An exposed, acidic strand edge with aromatic side chains beside it poses a double problem for a binder, which has to satisfy backbone hydrogen bonds and nearby charges while also covering a nonpolar surface. This was the site presented by UPF0225 protein BTA51_17910 from Hahella sp. CCB-MM4. All structures and binding effects described here were predicted by computation, and none is an experimental result.

Target sequence: MTQTSNLLCPCGSGKNYQACCEIYHQGQAAPDPESLMRSRYTAFSGSMWQYLLDTWHSSTRPASLGNDDPVEWFKLEVHESSADSDKGKVSFSATFRQAGKWMQLRENSRFLHENGRWYYVDGDAEWVELDPGRNDPCPCGSGKKFKKCCG

Starting minibinder, 74 residues: QVVILQAPSDAPPEEVQRLKERLADEFGEVELEISERGGRRVYRFRIRLKRSAHQGAQFEIFRIIFRALLERDQ

Backbone model:
């Protein structure tokens, strides 16, 4: 996915895409597991499948990626991250919509640092259907009530 | 690696039990919990992947369960 440099990065860092995930999408190694995770979330939201495969550790990398089912990604929230020498962890939640259902992926992801680069390995994942009420904050993260936003 | 999916669904429990058995055959140990939230039945799958599970299995597991539980009324 190519994003204009004036738009906020989908990863939720508060920076424009150009100053955030685009740096890593263009080839610079992410400096830590959190930066890699944010760049991978942005890549998922933009269907950048080759970037995802290239940043996947070879021990766990799937043969191919791509998804016939349309998925709308809305929000990434990073809860914790750490690195100990060559091992890293990131805990996050990602909110998306598929087939009219609001979903949240919650994952504790594991990372390895090899040859100067961080790679995603795998994670313990939990998928939960959200069921927003009309007056609840919209799951998209706009700050509006669901009925006045995506409802 | 552990994969969890939790969702409310009107799918009959016996149908979901058959789904549990299919998932166990392909992916590993499967625990299924049935509960209720706001008068709606809620299914929670917890799958501990076997070592031989194919790479990317978590996405396939999500797709299978999502279609069975959440797209059945579509």
């Amino acid at each position: 996915m190519t994003q204009t440099s004036n738009l906020l990065c989908p990863c939720g860092s508060g920076k424009n895409y150009q100053a955030c995930c685009e740096i890593y999408h263009q080839g610079q190694a992410a400096p830590d597991p959190e930066s890699l995770m944010r760049s991978r979330y942005t890549a998922f939201s933009g269907s950048m499948w080759q970037y995802l495969l290239d940043t996947w550790h070879s021990s766990t990398r799937p043969a191919s990626l791509g998804n016939d089912d349309p998925v709308e990604w809305f929000k990434l929230e990073v809860h914790e991250s750490s690195a100990d020498s060559d091992k890293g962890k990131v805990s996050f939640s990602a909110t998306f919509r598929q087939a009219g259902k609001w979903m949240q992926l919650r994952e504790n992801s594991r990372f390895l640092h090899e040859n100067g680069r961080w790679y995603y390995v795998d994670g313990d994942a939990e998928w939960v259907e959200l069921d927003p009420g009309r007056n609840d904050p919209c799951p998209c993260g706009s700050g509006k009530k669901f009925k006045k936003c995506c409802g | 690696q552990v994969v969890i999916l939790q969702a409310p669904s009107d799918a009959p429990p016996e149908e979901v039990q058959r789904l549990k058995e299919r998932l166990a055959d392909e992916f590993g140990e499967v625990e299924l919990e049935i509960s209720e939230r706001g008068g709606r039945r809620v299914y929670r799958f917890r799958i501990r992947l076997k070592r031989s599970a194919h790479q990317g299995a978590q996405f396939e597991i999500f797709r299978i369960i999502f279609r069975a539980l959440l797209e059945r009324d579509q």

In the starting model, the binder's first strand paired with the target's edge from Gly123 to Glu129, and its second helix lay against target residues including Trp56, Phe96, Met103 and Trp127. Each trial applied one or more swaps to the template, meaning the best design up to that point, and was judged against it. Swaps always refer to binder positions.

Trial 1, V2K, was predicted to be neutral. Like valine, the lysine used its backbone to hydrogen-bond with target Asp124 and Ala125. It also rested against Asp124, but formed no salt bridge. Strand pairing depends on main-chain atoms, which may explain why the side chain mattered little. The starting design remained the template.

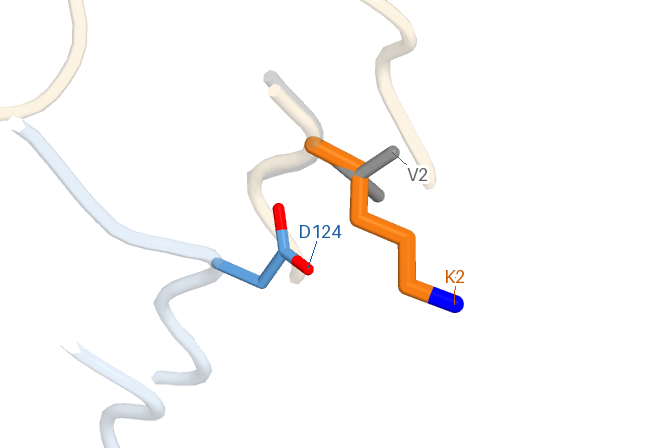
V2K is shown beside target Asp124, with the old side chain in gray, the new one in orange and the target in blue. In every panel, a dashed line is a polar contact in that particular model; the text counts only contacts that most of the models share.

In trial 2, L5W was predicted to weaken binding. Binder Leu5 had touched target Trp127, and the tryptophan kept that contact while also reaching target Met103. The added contact did not explain the loss, although a bulky, rigid indole may have been hard to accommodate next to the paired strands. The swap was dropped.

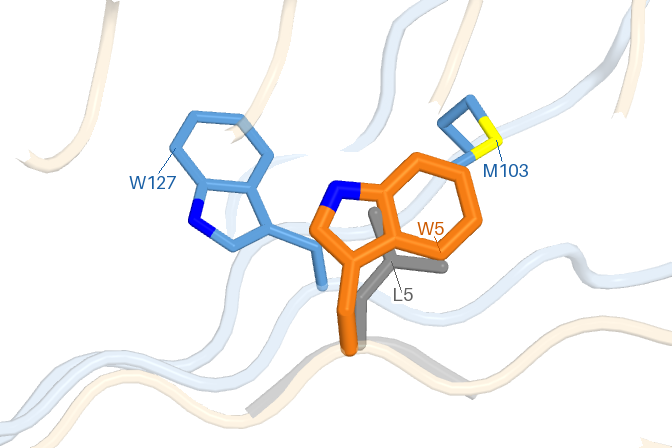
L5W is shown with target Met103 and Trp127.

Trial 3 combined V2K+Q55H+F59L+L70Y, and predicted binding was stronger. On the binder's helix, Tyr70 kept the leucine's contact with target Lys101, gave up Met103 and hydrogen-bonded to Glu129, which a leucine side chain cannot do. In the binder's loop, His55 stayed against target Thr60 and Arg61, bonding to the backbone of Arg61 where glutamine had bonded to that of Ser59. Binder Leu59 still touched target Trp56, Lys2 behaved as in trial 1, and the unchanged binder Gln58 gained a hydrogen bond to target Glu107. Since V2K alone had been neutral, the benefit probably involved the other swaps, but their shares could not be separated. All four entered the template.

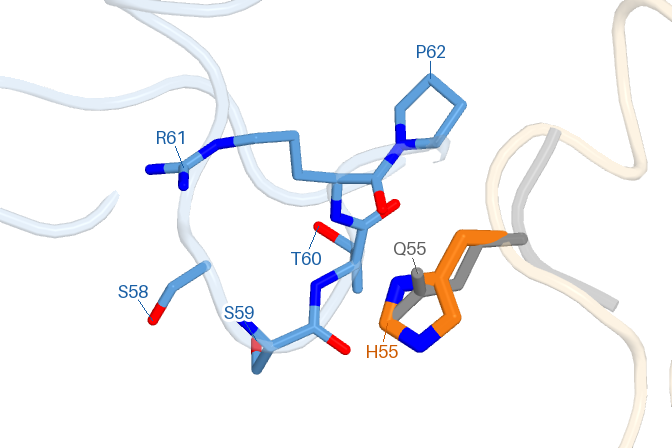
Q55H is shown against the target loop from Ser58 to Pro62.

Trial 4, Q6W+L59Y+F66T+Y70K, was predicted to impair binding severely. Binder Phe66 had spanned target Gln98, Ala99, Lys101 and Met103, whereas threonine met only Val71 and Gln98. Binder Tyr59 left target Trp56 for Leu65 and the backbone of Gly66, and binder Lys70 traded target Lys101 and Glu129 for a salt bridge with Asp69. On the binder's strand, Trp6 remained paired with target Trp127 and added contacts that included Glu126 and Val128. The changed partners suggested a differently seated helix, though no single swap could be blamed. None was kept.

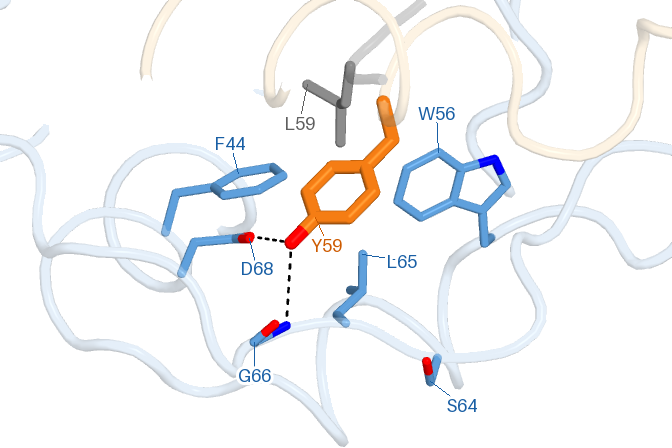
L59Y is shown with target Phe44, Trp56, Leu65, Gly66 and Asp68.

P8F, in trial 5, was predicted to improve binding. Binder Pro8 had leaned on target Glu129, but proline has no backbone NH to donate. Phenylalanine formed a backbone hydrogen bond to Glu129 and lay against both that residue and target Asp131, while binder Tyr70 lost its packing against Glu129. Either the freed backbone or the larger side chain could have helped secure this end of the strand. Phe8 was carried forward.

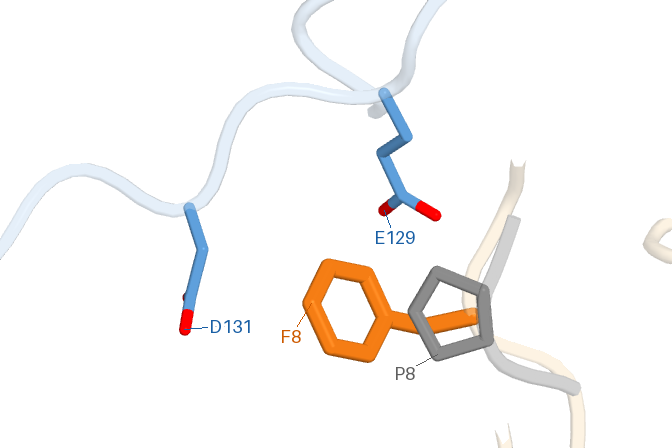
P8F is shown with target Glu129 and Asp131.

Trial 6 introduced K2R+R40E+G56A+F62K and left predicted binding about the same. Binder Arg2 preserved the strand pairing, while Glu40 lost the arginine's salt bridge to target Asp131. Binder Ala56 settled against target Trp56 and Pro62, where glycine had made almost no contact. Binder Lys62 stayed on target Phe96 and Trp127, presumably through its hydrocarbon stem, and added a hydrogen bond to Gln98. Gains and losses may have cancelled, or each may have been small. The template was unchanged.

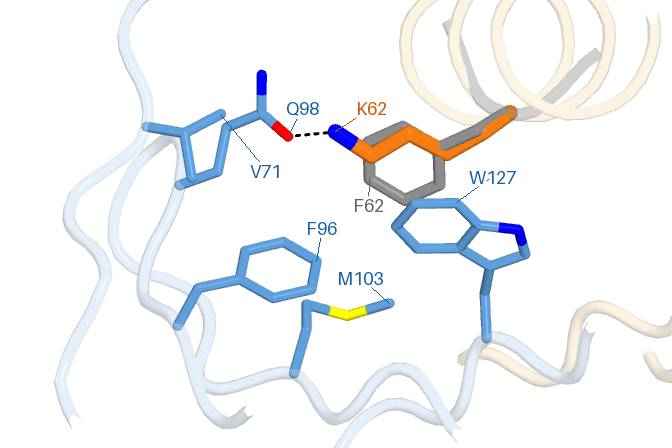
F62K is shown among target Val71, Phe96, Gln98, Met103 and Trp127.

In trial 7, A7M+Q58S was predicted to be beneficial. Binder Ala7 had only grazed target Glu129, whereas the longer methionine lay against both Glu129 and Lys101. On the helix, binder Gln58, by then bonded to target Tyr120, gave way to a serine that hydrogen-bonded to target Trp127. Binder Phe62 gained contact with target Gln98, and binder Tyr70 reached target Ala99 while losing its bond to Glu129. A short polar residue may have let the helix sit more snugly, but neither swap was tested alone. Both joined the template.

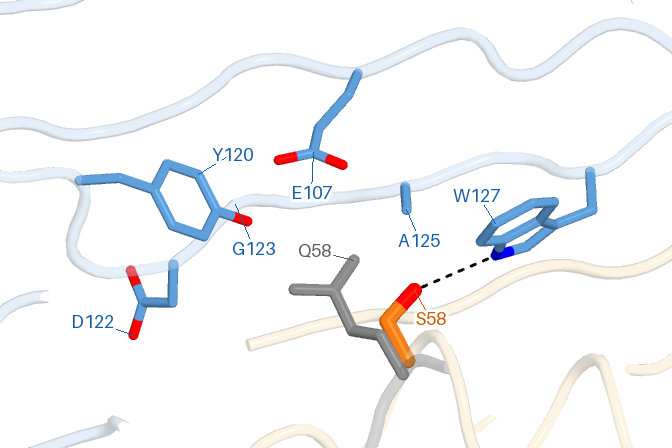
Q58S is shown with target Glu107, Tyr120, Trp127 and their neighbours.

Trial 8, L5M, was predicted to be neutral. Methionine touched target Trp127 just as leucine had, although binder Met7 slipped off target Glu129. Set beside trial 2, this suggested that position 5 accepted a flexible aliphatic chain more readily than a large ring. Leu5 stayed.

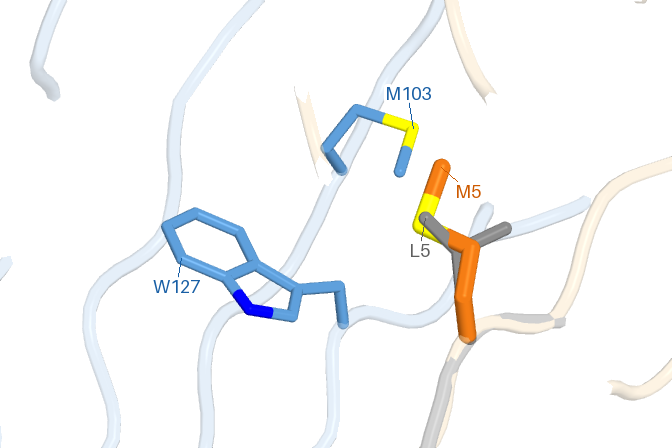
L5M is shown next to target Met103 and Trp127.

With I4V in trial 9, predicted binding was essentially unchanged. Valine retained the backbone hydrogen bonds to target Ala125 and Trp127 and the contact with Glu126. Both residues are beta-branched and suit a strand, so the extra carbon of isoleucine appeared dispensable. The template kept Ile4.

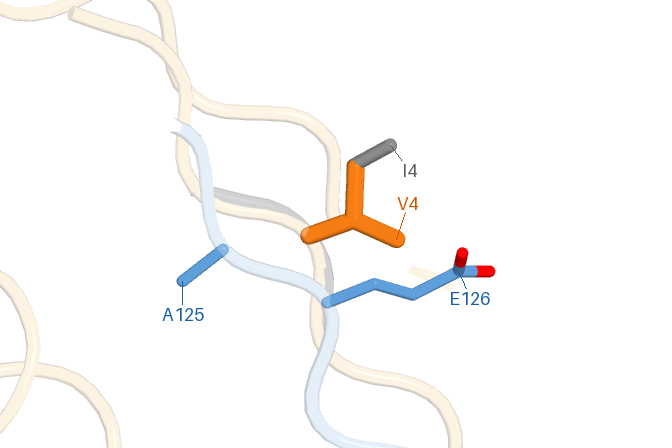
I4V is shown with target Ala125 and Glu126.

G38R, in trial 10, was predicted to have no clear effect on binding. The glycine in this binder loop had made no lasting contact, and arginine formed a salt bridge with target Asp131. An exposed ion pair may barely repay the cost of shedding water and ordering a long side chain, and binder Arg40 already engaged that aspartate. The swap was not adopted.

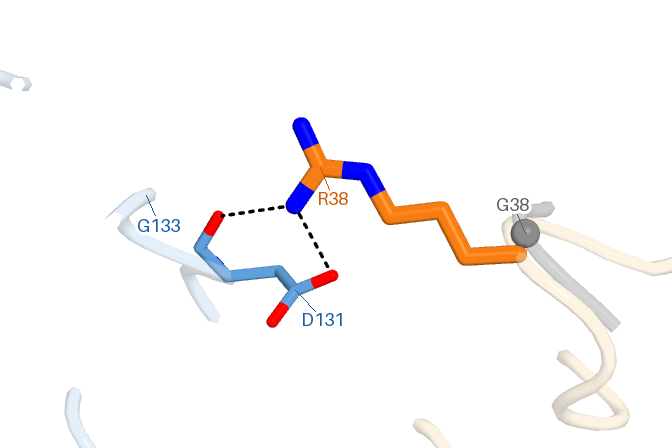
G38R is shown with target Asp131 and Gly133.

Trial 11 brought together I4V+F8P+L59M+R63Q, and predicted binding was weaker. Restoring binder Pro8 removed that position's backbone bond to target Glu129 and its contact with Asp131, and the adjacent binder Met7 lost its contacts too. Binder Leu59, which in this template touched target Phe44 and Trp127, kept only Trp127 as methionine. Binder Gln63 replaced a salt bridge to target Asp68 with a simple contact and a hydrogen bond to Gln98, while Val4 paired as before. Given trial 5, proline was the likeliest cause, though the helix swaps may have contributed. The set was discarded.

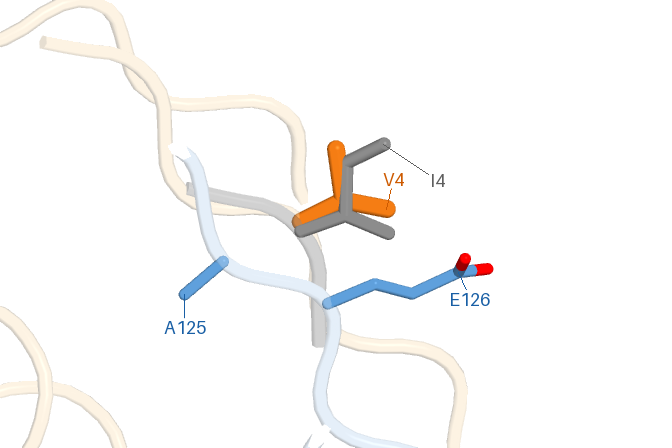
I4V is shown alongside target Ala125 and Glu126.

In trial 12, K2R+Q6L+F62Y+Y70F was predicted to be neutral. Both strand swaps preserved their backbone bonds. Binder Tyr62 kept a ring against target Phe96, Gln98 and Trp127 and added a hydrogen bond to Gln98, while binder Phe70 held target Lys101 but not Ala99. Binder Met7 lost its contacts, and the salt bridge from binder Arg44 to target Glu126 disappeared, so these were either minor or compensated. The template stood.

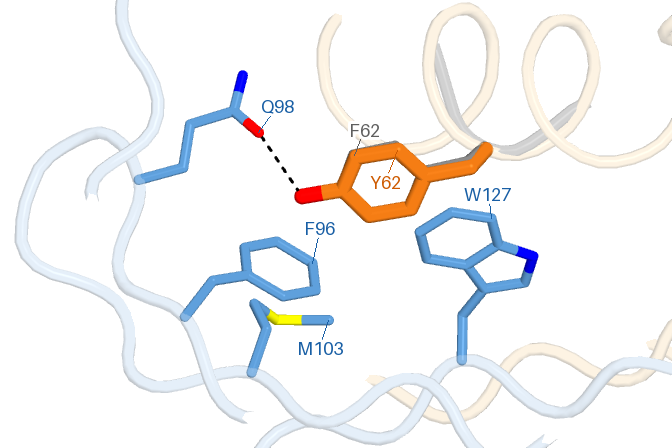
F62Y is shown with target Phe96, Gln98, Met103 and Trp127.

Trial 13, Q1N+K2R+L5V+F66V, was predicted neither to strengthen nor to weaken binding. Binder Asn1 hydrogen-bonded to target Arg110 and Asp122 in place of the Gly123 backbone. Binder Arg2 stayed paired, and Val5 still met target Trp127. Binder Val66 only brushed the patch that phenylalanine had covered, Met7 again disengaged, and binder Arg40 gained a salt bridge to target Glu129. The ring at position 66 thus seemed dispensable in this setting, a caution against blaming trial 4 on its removal alone. These swaps were not retained.

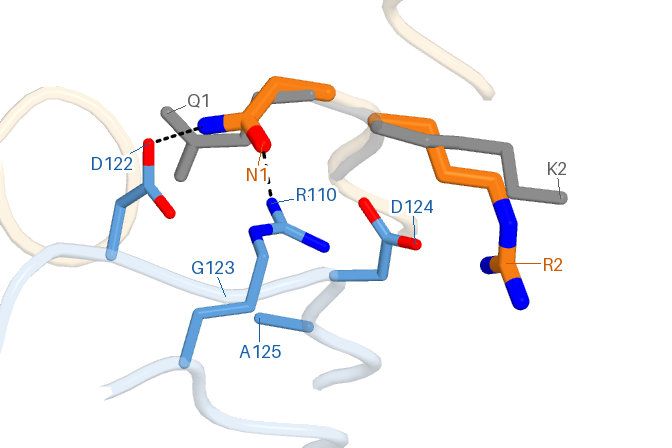
Q1N+K2R is shown with target Arg110 and the stretch from Asp122 to Ala125.

H54R, in trial 14, left predicted binding much as it was. Binder His54 had been in marginal contact with target Thr60, and arginine found no stable partner. This loop position seemed to lie outside the working interface, and histidine remained.

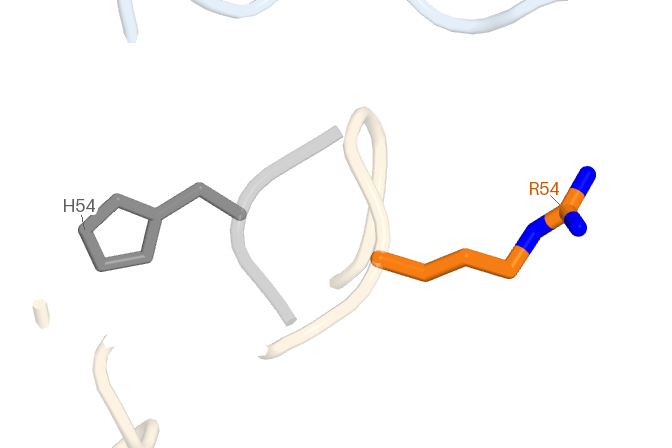
H54R is shown with the old binder laid onto the new pose and no target residue near enough to draw.

Trial 15, Q6E, was predicted to be neutral. Glutamate made the same main-chain bonds to target Trp127 and Glu129 as glutamine. Even a negative charge beside this acidic strand was tolerated, probably because the position acted through its backbone. The template kept Gln6.

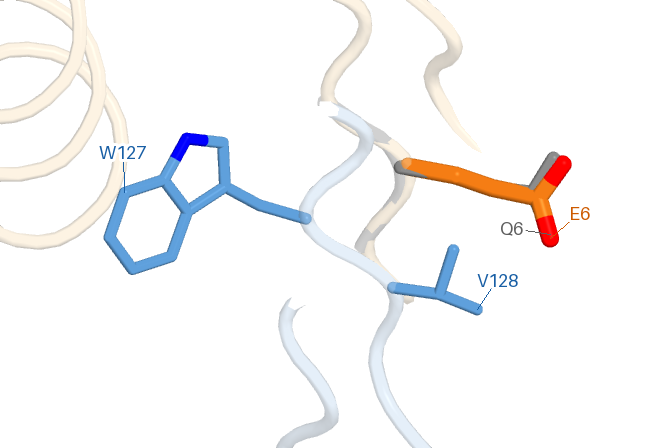
Q6E is shown with target Trp127 and Val128.

With R63M in trial 16, predicted binding hardly changed. The salt bridge from binder Arg63 to target Asp68 vanished, and methionine made no persistent contact in its place. Removing an ion pair here mattered as little as adding one had in trial 10, perhaps because water competed well for both. Arg63 stayed.

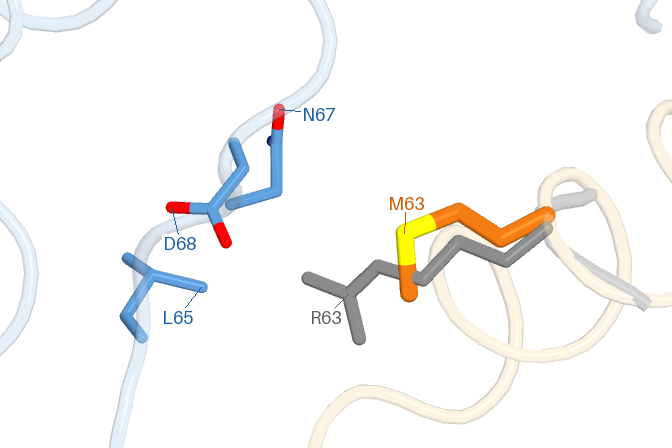
R63M is shown with target Leu65, Asn67 and Asp68.

In trial 17, Q1M was predicted to be neutral. Methionine gave up the glutamine's hydrogen bond to the backbone of target Gly123 and rested against Asp122 and Gly123. A bond at a mobile chain end may have been worth little, consistent with the asparagine in trial 13. The swap was set aside.

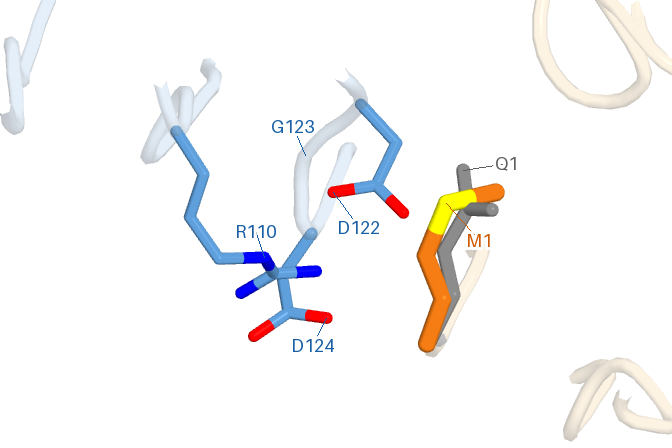
Q1M is shown with target Arg110, Asp122, Gly123 and Asp124.

The best design overall was the template from trial 7, carrying V2K+A7M+P8F+Q55H+Q58S+F59L+L70Y. Its predicted binding was far stronger than that of the starting design, and its interface was modelled with confidence.

Final sequence: QKVILQMFSDAPPEEVQRLKERLADEFGEVELEISERGGRRVYRFRIRLKRSAHHGASLEIFRIIFRALYERDQ

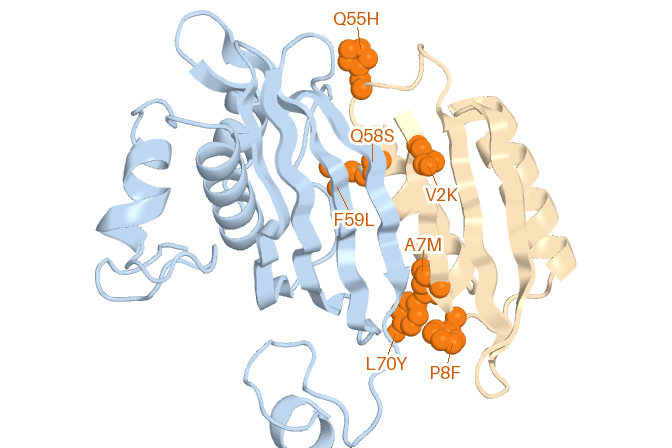
The whole final complex is shown with the target in pale blue, the binder in pale orange and the side chains that differ from the start as orange spheres.

The predictions favored a binder strand paired along the target's edge from Asp124 to Glu129, through the backbones of binder positions 2, 4, 6 and 8. Position 8 gave the clearest lesson, preferring phenylalanine, with its free NH and broad side chain, to proline. Positions 1, 2 and 6 tolerated varied side chains, position 4 took either isoleucine or valine, and position 5 suited a modest aliphatic residue against target Trp127.

Beyond the strand, the favored design placed binder His55 against the backbone of target Arg61, and a small polar Ser58 and nonpolar Leu59 and Phe62 around target Trp127. Binder Phe66 and Tyr70 covered the patch around target Ala99 and Lys101, with binder Met7 reaching Lys101 from the strand. Those choices rested on grouped swaps, and positions 62 and 66 accepted nonaromatic residues in some combinations. Individual salt bridges made little difference to predicted binding. The models argued against proline at position 8, tryptophan at position 5, and the combined swaps that drew the helix from its usual partners toward target Leu65 and Asp69.